# A nanobody against the helices and loops of mealworm odorant-binding protein 16

An isoleucine on a helix near the N-terminus marks the centre of this site on odorant-binding protein 16 from Tenebrio molitor. The starting nanobody gathered hydrophobic side chains from CDR1 and CDR3 around it.

Target sequence: MRHLVLIVATVIASTQAVLTDKQIQQLQKHTKVCRAETGVSLELIAKARNGDFADDLKLKEHFLCVGKRFGLATESGQIDLHVLRNRVRKATASEEETDNIVSKCVVKKDTPRETFFELSKCIHVNLPDFAPGD

Starting nanobody: QVQLVETGGGLVQAGGSLRLSCATSGFDIEYFAMGWYRQAPGKERELVASISMFGRTNYADSVKGRFTISRDNAKNTISLEMNSLKPDDTAVYYCNIVLGGGRGYDNWGQGTQVTVSS

This is the structural model for those sequences.
Amino acid sequence: MRHLVLIVATVIASTQAVLTDKQIQQLQKHTKVCRAETGVSLELIAKARNGDFADDLKLKEHFLCVGKRFGLATESGQIDLHVLRNRVRKATASEEETDNIVSKCVVKKDTPRETFFELSKCIHVNLPDFAPGD
Amino acid sequence: QVQLVETGGGLVQAGGSLRLSCATSGFDIEYFAMGWYRQAPGKERELVASISMFGRTNYADSVKGRFTISRDNAKNTISLEMNSLKPDDTAVYYCNIVLGGGRGYDNWGQGTQVTVSS
Repeated sequence: MRHLVLIVATVIASTQAVLTDKQIQQLQKHTKVCRAETGVSLELIAKARNGDFADDLKLKEHFLCVGKRFGLATESGQIDLHVLRNRVRKATASEEETDNIVSKCVVKKDTPRETFFELSKCIHVNLPDFAPGD
Repeated sequence: QVQLVETGGGLVQAGGSLRLSCATSGFDIEYFAMGWYRQAPGKERELVASISMFGRTNYADSVKGRFTISRDNAKNTISLEMNSLKPDDTAVYYCNIVLGGGRGYDNWGQGTQVTVSS
């Protein structure tokens, strides 16, 4: 337990987001498709879900692929801010908290792939109950 | 529909063994970390064993060395082999998807009762 829970205690967002059966099945579907497209290993995905985001190109492409399929990124790889904000709001207690997290986690990097990967890391740390699907 | 069905519980004397099984449907366990949780009367549900998508296991200190989690992706099942059982292991046992922070997905089966007599 202790080795699984850890260090996130320093930033706790009050949240009511609960994954649905549909969202679990969508996550499975998109993970399967995006692993086939990118060739990323299950090991790297499992590590990322536990907070260990390796600096690996296939892993970054995987997150962007999944993000596109959930509608969080456009086909060109740009973050869809309206979709993102709405989904963050489901995991926060207020509009103010939502805006703070979006502002903190949406930071432009050199490429859409890097931008989306940094978003994913930031959301994982700041909003552990975030559900990527609608 | 995601469903989780726990079996294999029962009454056993201290020092005994049990093997729990979890049949899952509505999703493919290959894509998720899976775990066993337990809840004793008046206590909160706690994660006691987990197994990652690539087979890495983790255990609560109270069960380490006595419990073994395993997964069978082809059958869509996970199992918990429990040895050297103690009265303190008495609880309802649940399987589930393990989410971030060790939390279970909020869709639980009925669980299976394990009772360890002294």

All structures and outcomes described here were predicted by computation rather than measured. Numbering is sequential along each chain and follows no antibody scheme.

That isoleucine, Ile24, lay against the binder's Phe27, Phe32, Ile97 and Tyr105. To one side, CDR3 reached the target's loop residues Leu19 and Asp129. To the other, CDR2 rested on a target helix spanning Leu42 to Arg49. Each variant was built on the baseline, the best design up to that point, and compared with it.

## CDR3 and its surroundings

With p.Leu99Ile in place, predicted binding was about the same as for the baseline. Both isomers touched only the target's Leu19, so moving the side chain's branch point apparently offered nothing new. Leucine stayed.

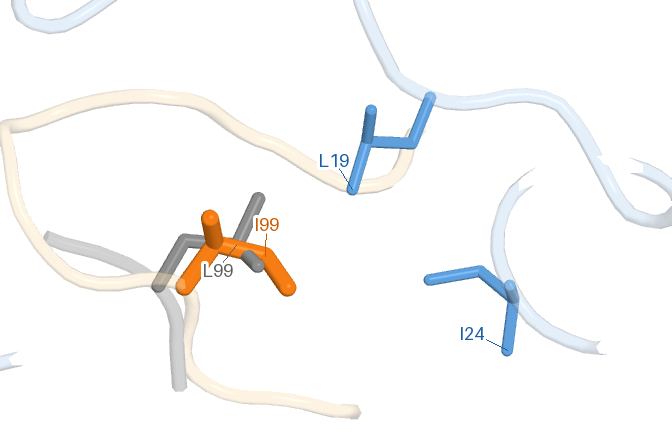
Binder p.Leu99Ile near Leu19 and Ile24, with the old side chain gray, the new one orange and target residues blue. Dashes in these pictures mark polar contacts in a single prediction; the text follows the consensus of the predictions, so the two can differ.

The p.Val98Ile + p.Leu99Phe + p.Gly104Pro mutations greatly boosted predicted affinity, and all were carried forward. The pose shifted, and Phe99 reached beyond the target's Leu19 to Leu27 and Arg49. Where glycine had made no lasting contact, Pro104 lay against the target's Val18 and formed a backbone hydrogen bond with Leu19. Position 98 remained outside the interface. The binder's Arg103 gained a hydrogen bond to the Phe130 backbone, while its Asn107 lost one to Asp21. A broader ring and a stiffer loop may both have helped, but this variant could not separate them.

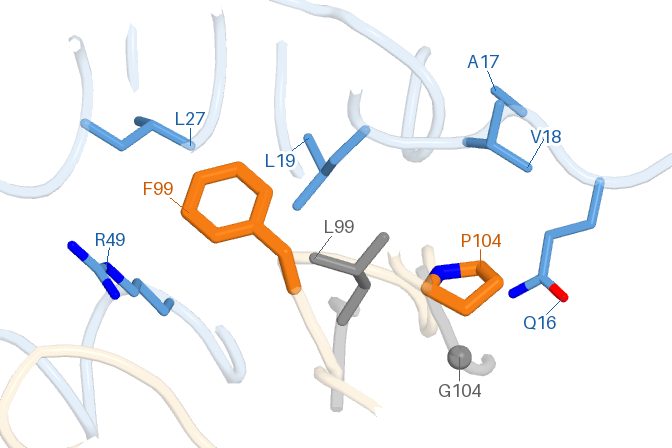
Binder p.Leu99Phe + p.Gly104Pro beside target Val18, Leu19, Leu27 and Arg49.

Relative to the new baseline, p.Asp28Lys + p.Gly102Ser + p.Pro104Arg made the nanobody a far poorer predicted binder. No reliable complex emerged. Asp28 had bonded to the target's Gln28 through its backbone, and Gly102 had no stable partner. Losing the proline against Val18 was one possible cause among several.

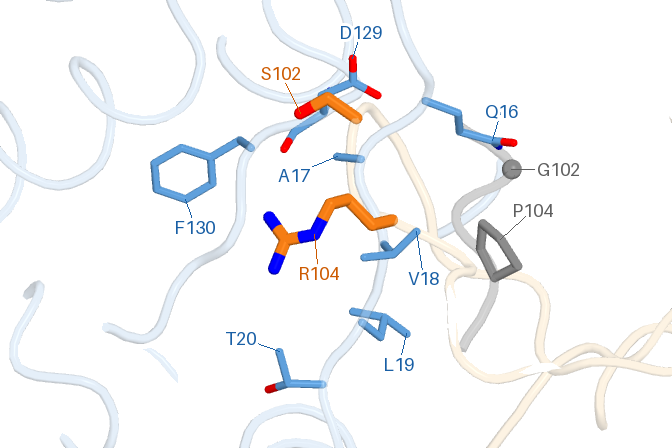
Binder p.Gly102Ser + p.Pro104Arg overlaid on the baseline pose, near target Val18, Leu19 and Asp129.

With p.Ile97Tyr in place, modelled binding was much weaker, and the nanobody could not be placed with confidence. Isoleucine had nestled against the target's Ile24, where a long, polar-tipped ring probably did not fit.

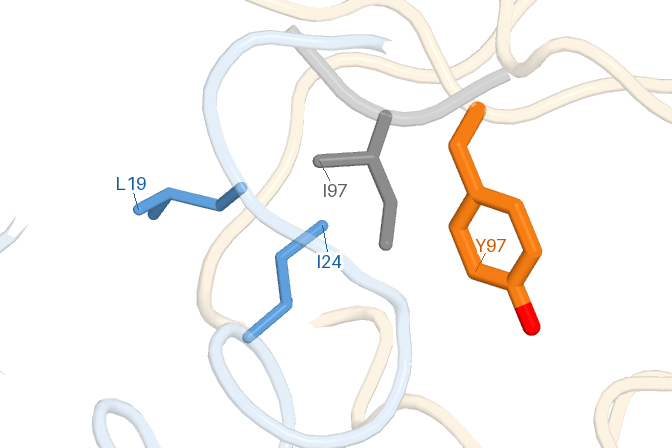
Binder p.Ile97Tyr near target Leu19 and Ile24.

The p.Phe32Tyr + p.Gly100Arg + p.Gly101Asp mutations severely compromised predicted affinity and left the pose uncertain. Phe32 had covered the target's Ile24, Leu27 and Gln28, while Gly100 had only grazed Arg49 and Asn50, and Gly101 had no regular partner. An arginine beside the target's Arg49 might have been repelled, although any of the mutations could have contributed.

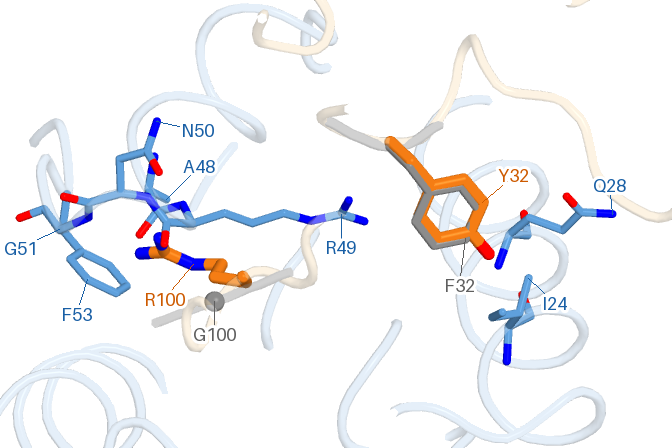
Binder p.Phe32Tyr + p.Gly100Arg overlaid on the baseline pose, near target Ile24, Gln28, Arg49 and Asn50.

Against the baseline, p.Ile97Val + p.Gly100Leu + p.Pro104Leu yielded a much poorer predicted binder, again without a dependable pose. Together they shortened the side chain facing the target's Ile24, added bulk near Arg49 and removed the proline at Val18. Hydrophobic character alone was evidently not enough.

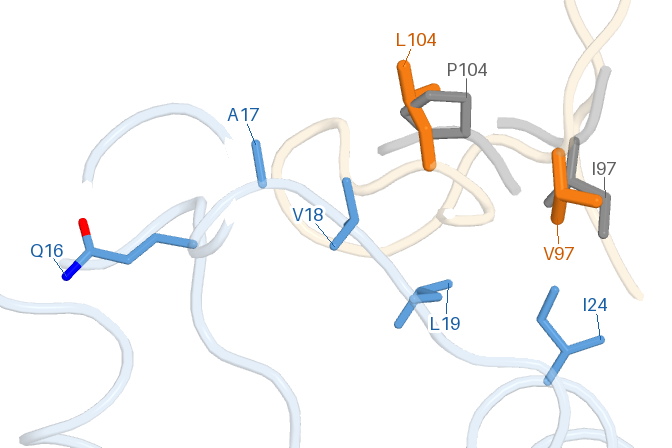
Binder p.Ile97Val + p.Pro104Leu near target Val18, Leu19 and Ile24.

## The face of the Ile24 helix

With p.Tyr31His in place, predicted binding was weaker than for the baseline. Histidine kept tyrosine's contacts with the target's Gln28 and Lys32, and the backbone hydrogen bond to Arg49, but no longer reached Thr31. The smaller ring probably covered this stretch of helix less well.

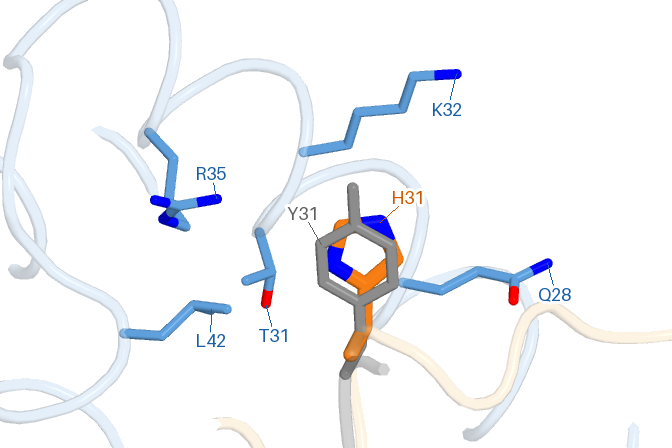
Binder p.Tyr31His facing target Gln28, Thr31 and Lys32.

The p.Phe99Ile mutation sharply reduced predicted affinity. Isoleucine held on to the target's Leu19 but gave up Leu27 and Arg49, and the binder's Phe32 lost Leu27 too. The binder's Arg103 regained a salt bridge to Asp129 while losing Ala17 and Phe130. Since leucine and isoleucine had performed alike earlier, this single change suggested that the ring's reach was an important part of the earlier gain.

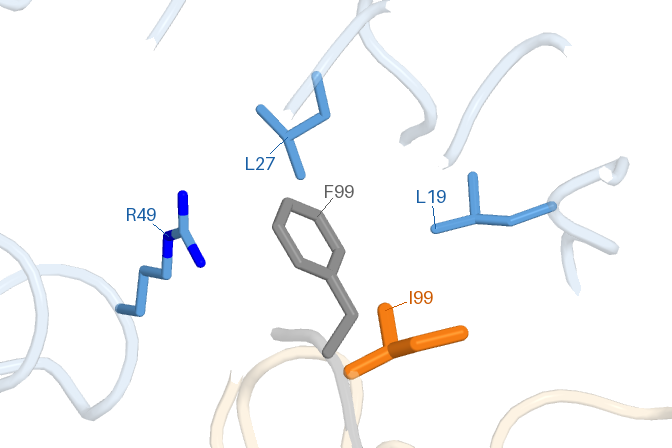
Binder p.Phe99Ile with target Leu19, Leu27 and Arg49.

Relative to the baseline, p.Tyr105His made the nanobody a poorer predicted binder. Histidine still hydrogen-bonded to the target's Asp21 and touched Ile24, but it leaned on Thr20 where tyrosine had lain along Asp21. The binder's Asp106 also came close to Asp21. Reduced ring coverage and the meeting of two negative charges may explain the decline.

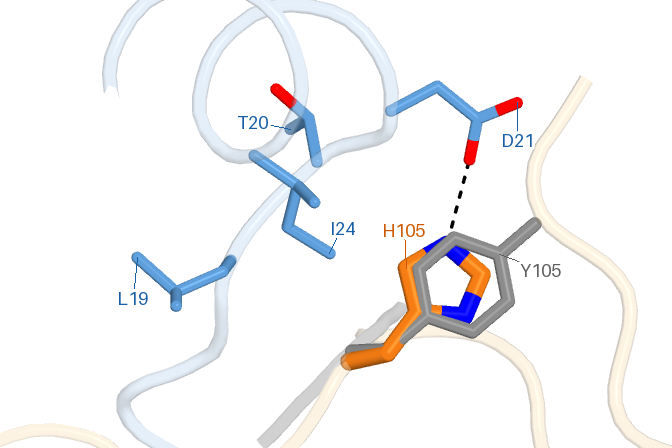
Binder p.Tyr105His beside target Thr20, Asp21 and Ile24.

With p.Phe32Thr in place, binding was expected to be far weaker, and no trustworthy pose was found. Threonine is small and partly polar, and presumably could not replace the ring that had spanned the target's Ile24, Leu27 and Gln28.

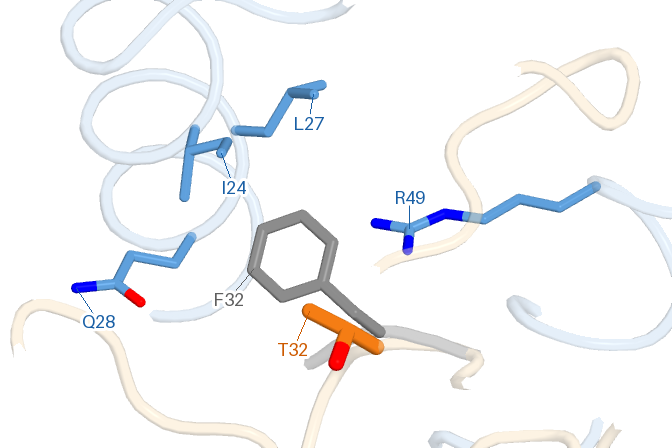
Binder p.Phe32Thr overlaid on the baseline pose, near target Ile24, Leu27 and Gln28.

The p.Gly26Ser mutation badly compromised predicted affinity. The backbone hydrogen bond to the target's Gln25 survived, and the only loss was a distant contact between the binder's Met53 and Ile45. The contacts did not account for so large a drop, though glycine may have allowed a CDR1 backbone shape that serine resists.

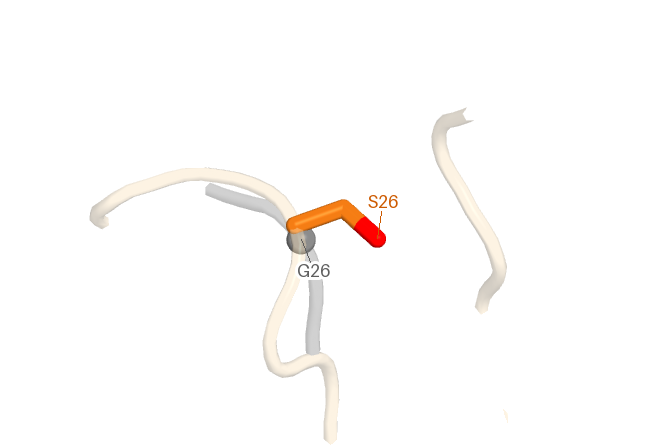
Binder p.Gly26Ser, with no target residue near enough to be drawn.

## The target's terminal loops and the adjoining helix

Compared with the baseline, p.Phe99Tyr + p.Gly100Asp + p.Arg103Phe gave a poorer predicted binder. Tyr99 traded the target's Arg49 for Pro132, and Asp100 settled against Arg49 instead. Phe103 spread over Ala17 to Leu19 and Asp129 to Ala131, without arginine's hydrogen bonds to the target backbone. Meanwhile, the binder's Pro104 left Val18, its Val2 lost a hydrogen bond to Asp21, and its Asp106 approached that same acid. Broader contact at one position had not ensured a better interface.

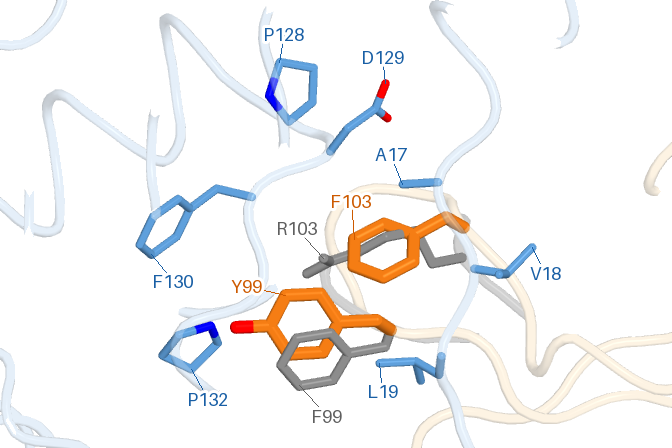
Binder p.Phe99Tyr + p.Arg103Phe among target Ala17, Leu19, Asp129, Phe130 and Pro132.

With p.Tyr105Glu in place, predicted binding was much weaker and the binding mode was unresolved. Glutamate removed the ring from the target's Ile24 and replaced a hydrogen-bond donor to Asp21 with a like charge. That would explain why it fared worse than histidine had.

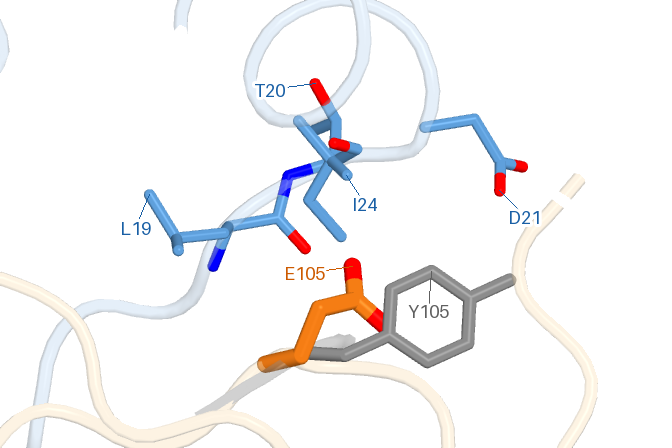
Binder p.Tyr105Glu overlaid on the baseline pose, near target Asp21 and Ile24.

The p.Phe32Tyr mutation, now on its own, lowered predicted affinity. Tyrosine kept the target's Ile24 and Leu27 and added a hydrogen bond to the Ile24 backbone, but lost Gln28. Elsewhere the binder's Gly101 gained a backbone bond with Pro128, while its Arg103 lost the one to Phe130. Accommodating the hydroxyl may have cost more than the new bonds returned.

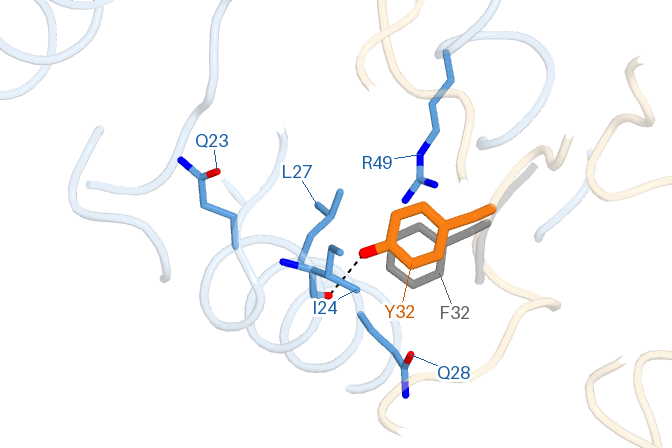
Binder p.Phe32Tyr against target Ile24, Leu27 and Gln28.

Relative to the baseline, p.Arg103Leu made the nanobody a better predicted binder, and it was adopted. Leucine kept the contacts with the target's Ala17, Leu19 and Asp129 while giving up arginine's hydrogen bonds to the Asp129 and Phe130 backbone. The binder's Gly101 gained a backbone bond with Pro128. A compact, uncharged side chain plausibly suited this partly nonpolar patch because it costs less to remove from water.

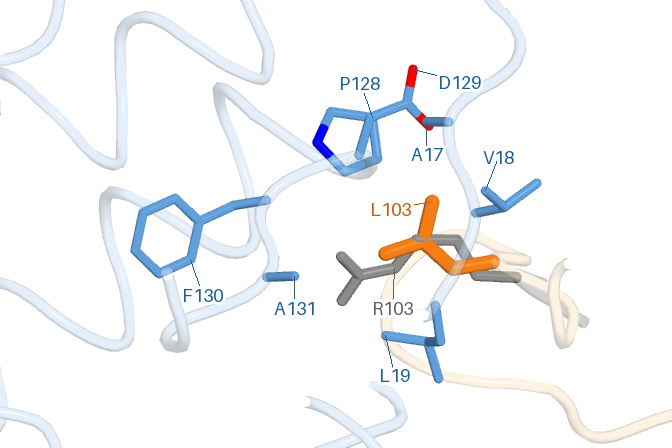
Binder p.Arg103Leu between target Ala17, Leu19 and Asp129.

With p.Asp28Gln + p.Phe99Tyr + p.Gly101Lys in place, modelled binding was far weaker than for this new baseline, and no convincing pose remained. Asp28 and Gly101 had used their backbones to bond with the target's Gln28 and Pro128, while Phe99 had touched Leu19, Leu27, Arg49 and Pro132. A hydroxyl in that largely nonpolar setting or a long lysine in the loop could have interfered, but neither was tested alone.

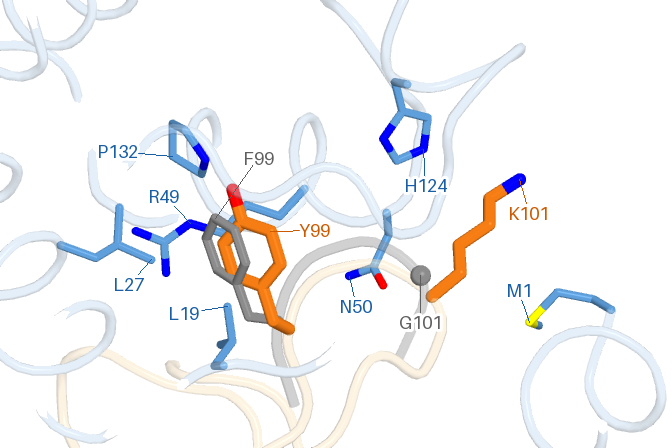
Binder p.Phe99Tyr + p.Gly101Lys near target Leu19, Leu27, Arg49 and Pro132.

## The edges of the site, at CDR2 and CDR3

The p.Phe54Tyr mutation raised predicted affinity and joined the baseline. Phenylalanine had by then been touching only the target's Glu43, whereas tyrosine lay against Ala46 as well. The hydroxyl formed no evident hydrogen bond, so the benefit may have come from better seating of the ring at a polar edge.

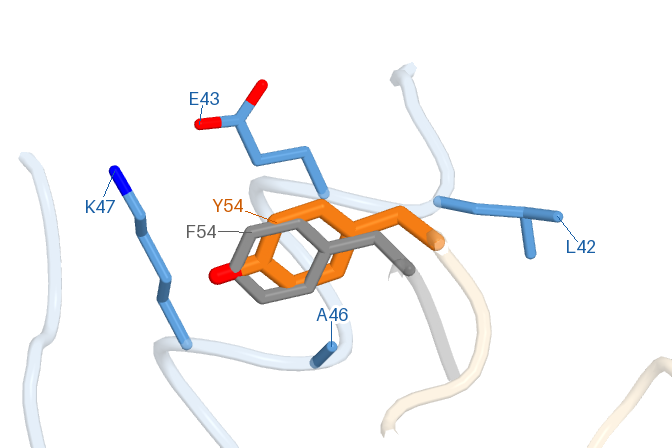
Binder p.Phe54Tyr beside target Glu43 and Ala46.

Set against that baseline, p.Gly101Asn + p.Leu103Ile + p.Pro104Glu produced a poorer predicted binder. Asn101 hydrogen-bonded to the target's His124 and rested on Pro128, which glycine had by then only brushed. However, Ile103 exchanged Ala17 and Asp129 for Val18, and Glu104 kept the backbone bond with Leu19 but lost proline's contact with Val18. The binder's Phe99 also let go of Pro132, and its Asp106 lost a backbone bond with Leu19. These losses seemed to outweigh the new bond.

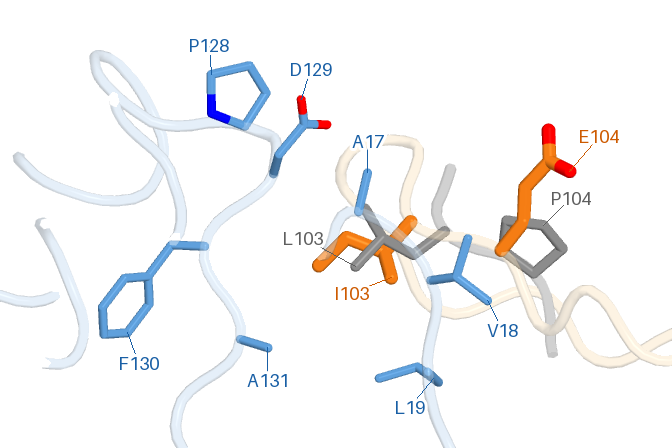
Binder p.Leu103Ile + p.Pro104Glu near target Ala17, Val18, Leu19 and Asp129.

## The whole interface

The best design carried p.Phe54Tyr + p.Val98Ile + p.Leu99Phe + p.Arg103Leu + p.Gly104Pro. It had a confidently modelled interface and was predicted to bind far better than the starting nanobody.

Final nanobody: QVQLVETGGGLVQAGGSLRLSCATSGFDIEYFAMGWYRQAPGKERELVASISMYGRTNYADSVKGRFTISRDNAKNTISLEMNSLKPDDTAVYYCNIIFGGGLPYDNWGQGTQVTVSS

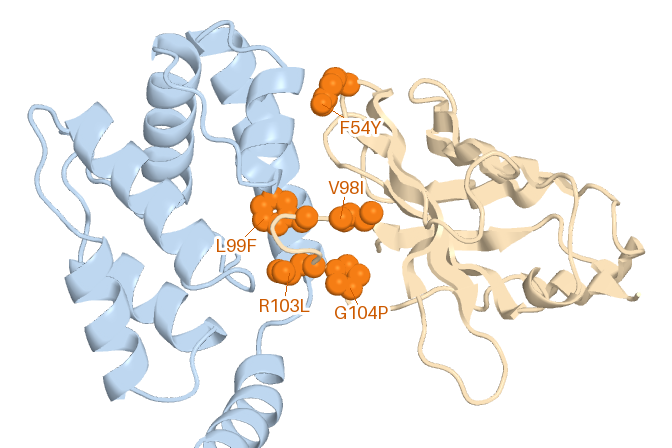
The final complex, with the target pale blue, the binder pale orange and the side chains that differ from the start as orange spheres.

The predictions favored a closely fitted hydrophobic core around the target's Leu19, Ile24 and Leu27, supplied by the binder's Phe32, Ile97 and Phe99. Tyrosine was preferred at the more polar margins: position 31 along the target's Gln28, Thr31 and Lys32, position 54 at Glu43 and Ala46, and position 105 as a hydrogen-bond donor to Asp21. Against the target's loops, the favored pairing was leucine at 103 and proline at 104, although proline's contribution was never isolated.

The predictions argued against shrinking the rings at binder positions 31, 32, 99 and 105, placing tyrosine at 32 or 97, bringing an acid near the target's Asp21, or replacing the binder's Gly26. Variants that altered the binder's glycines at 100 to 102 also fared worse, but always carried other mutations. Overall, the models favored side chains of the right shape over those that merely added hydrogen bonds.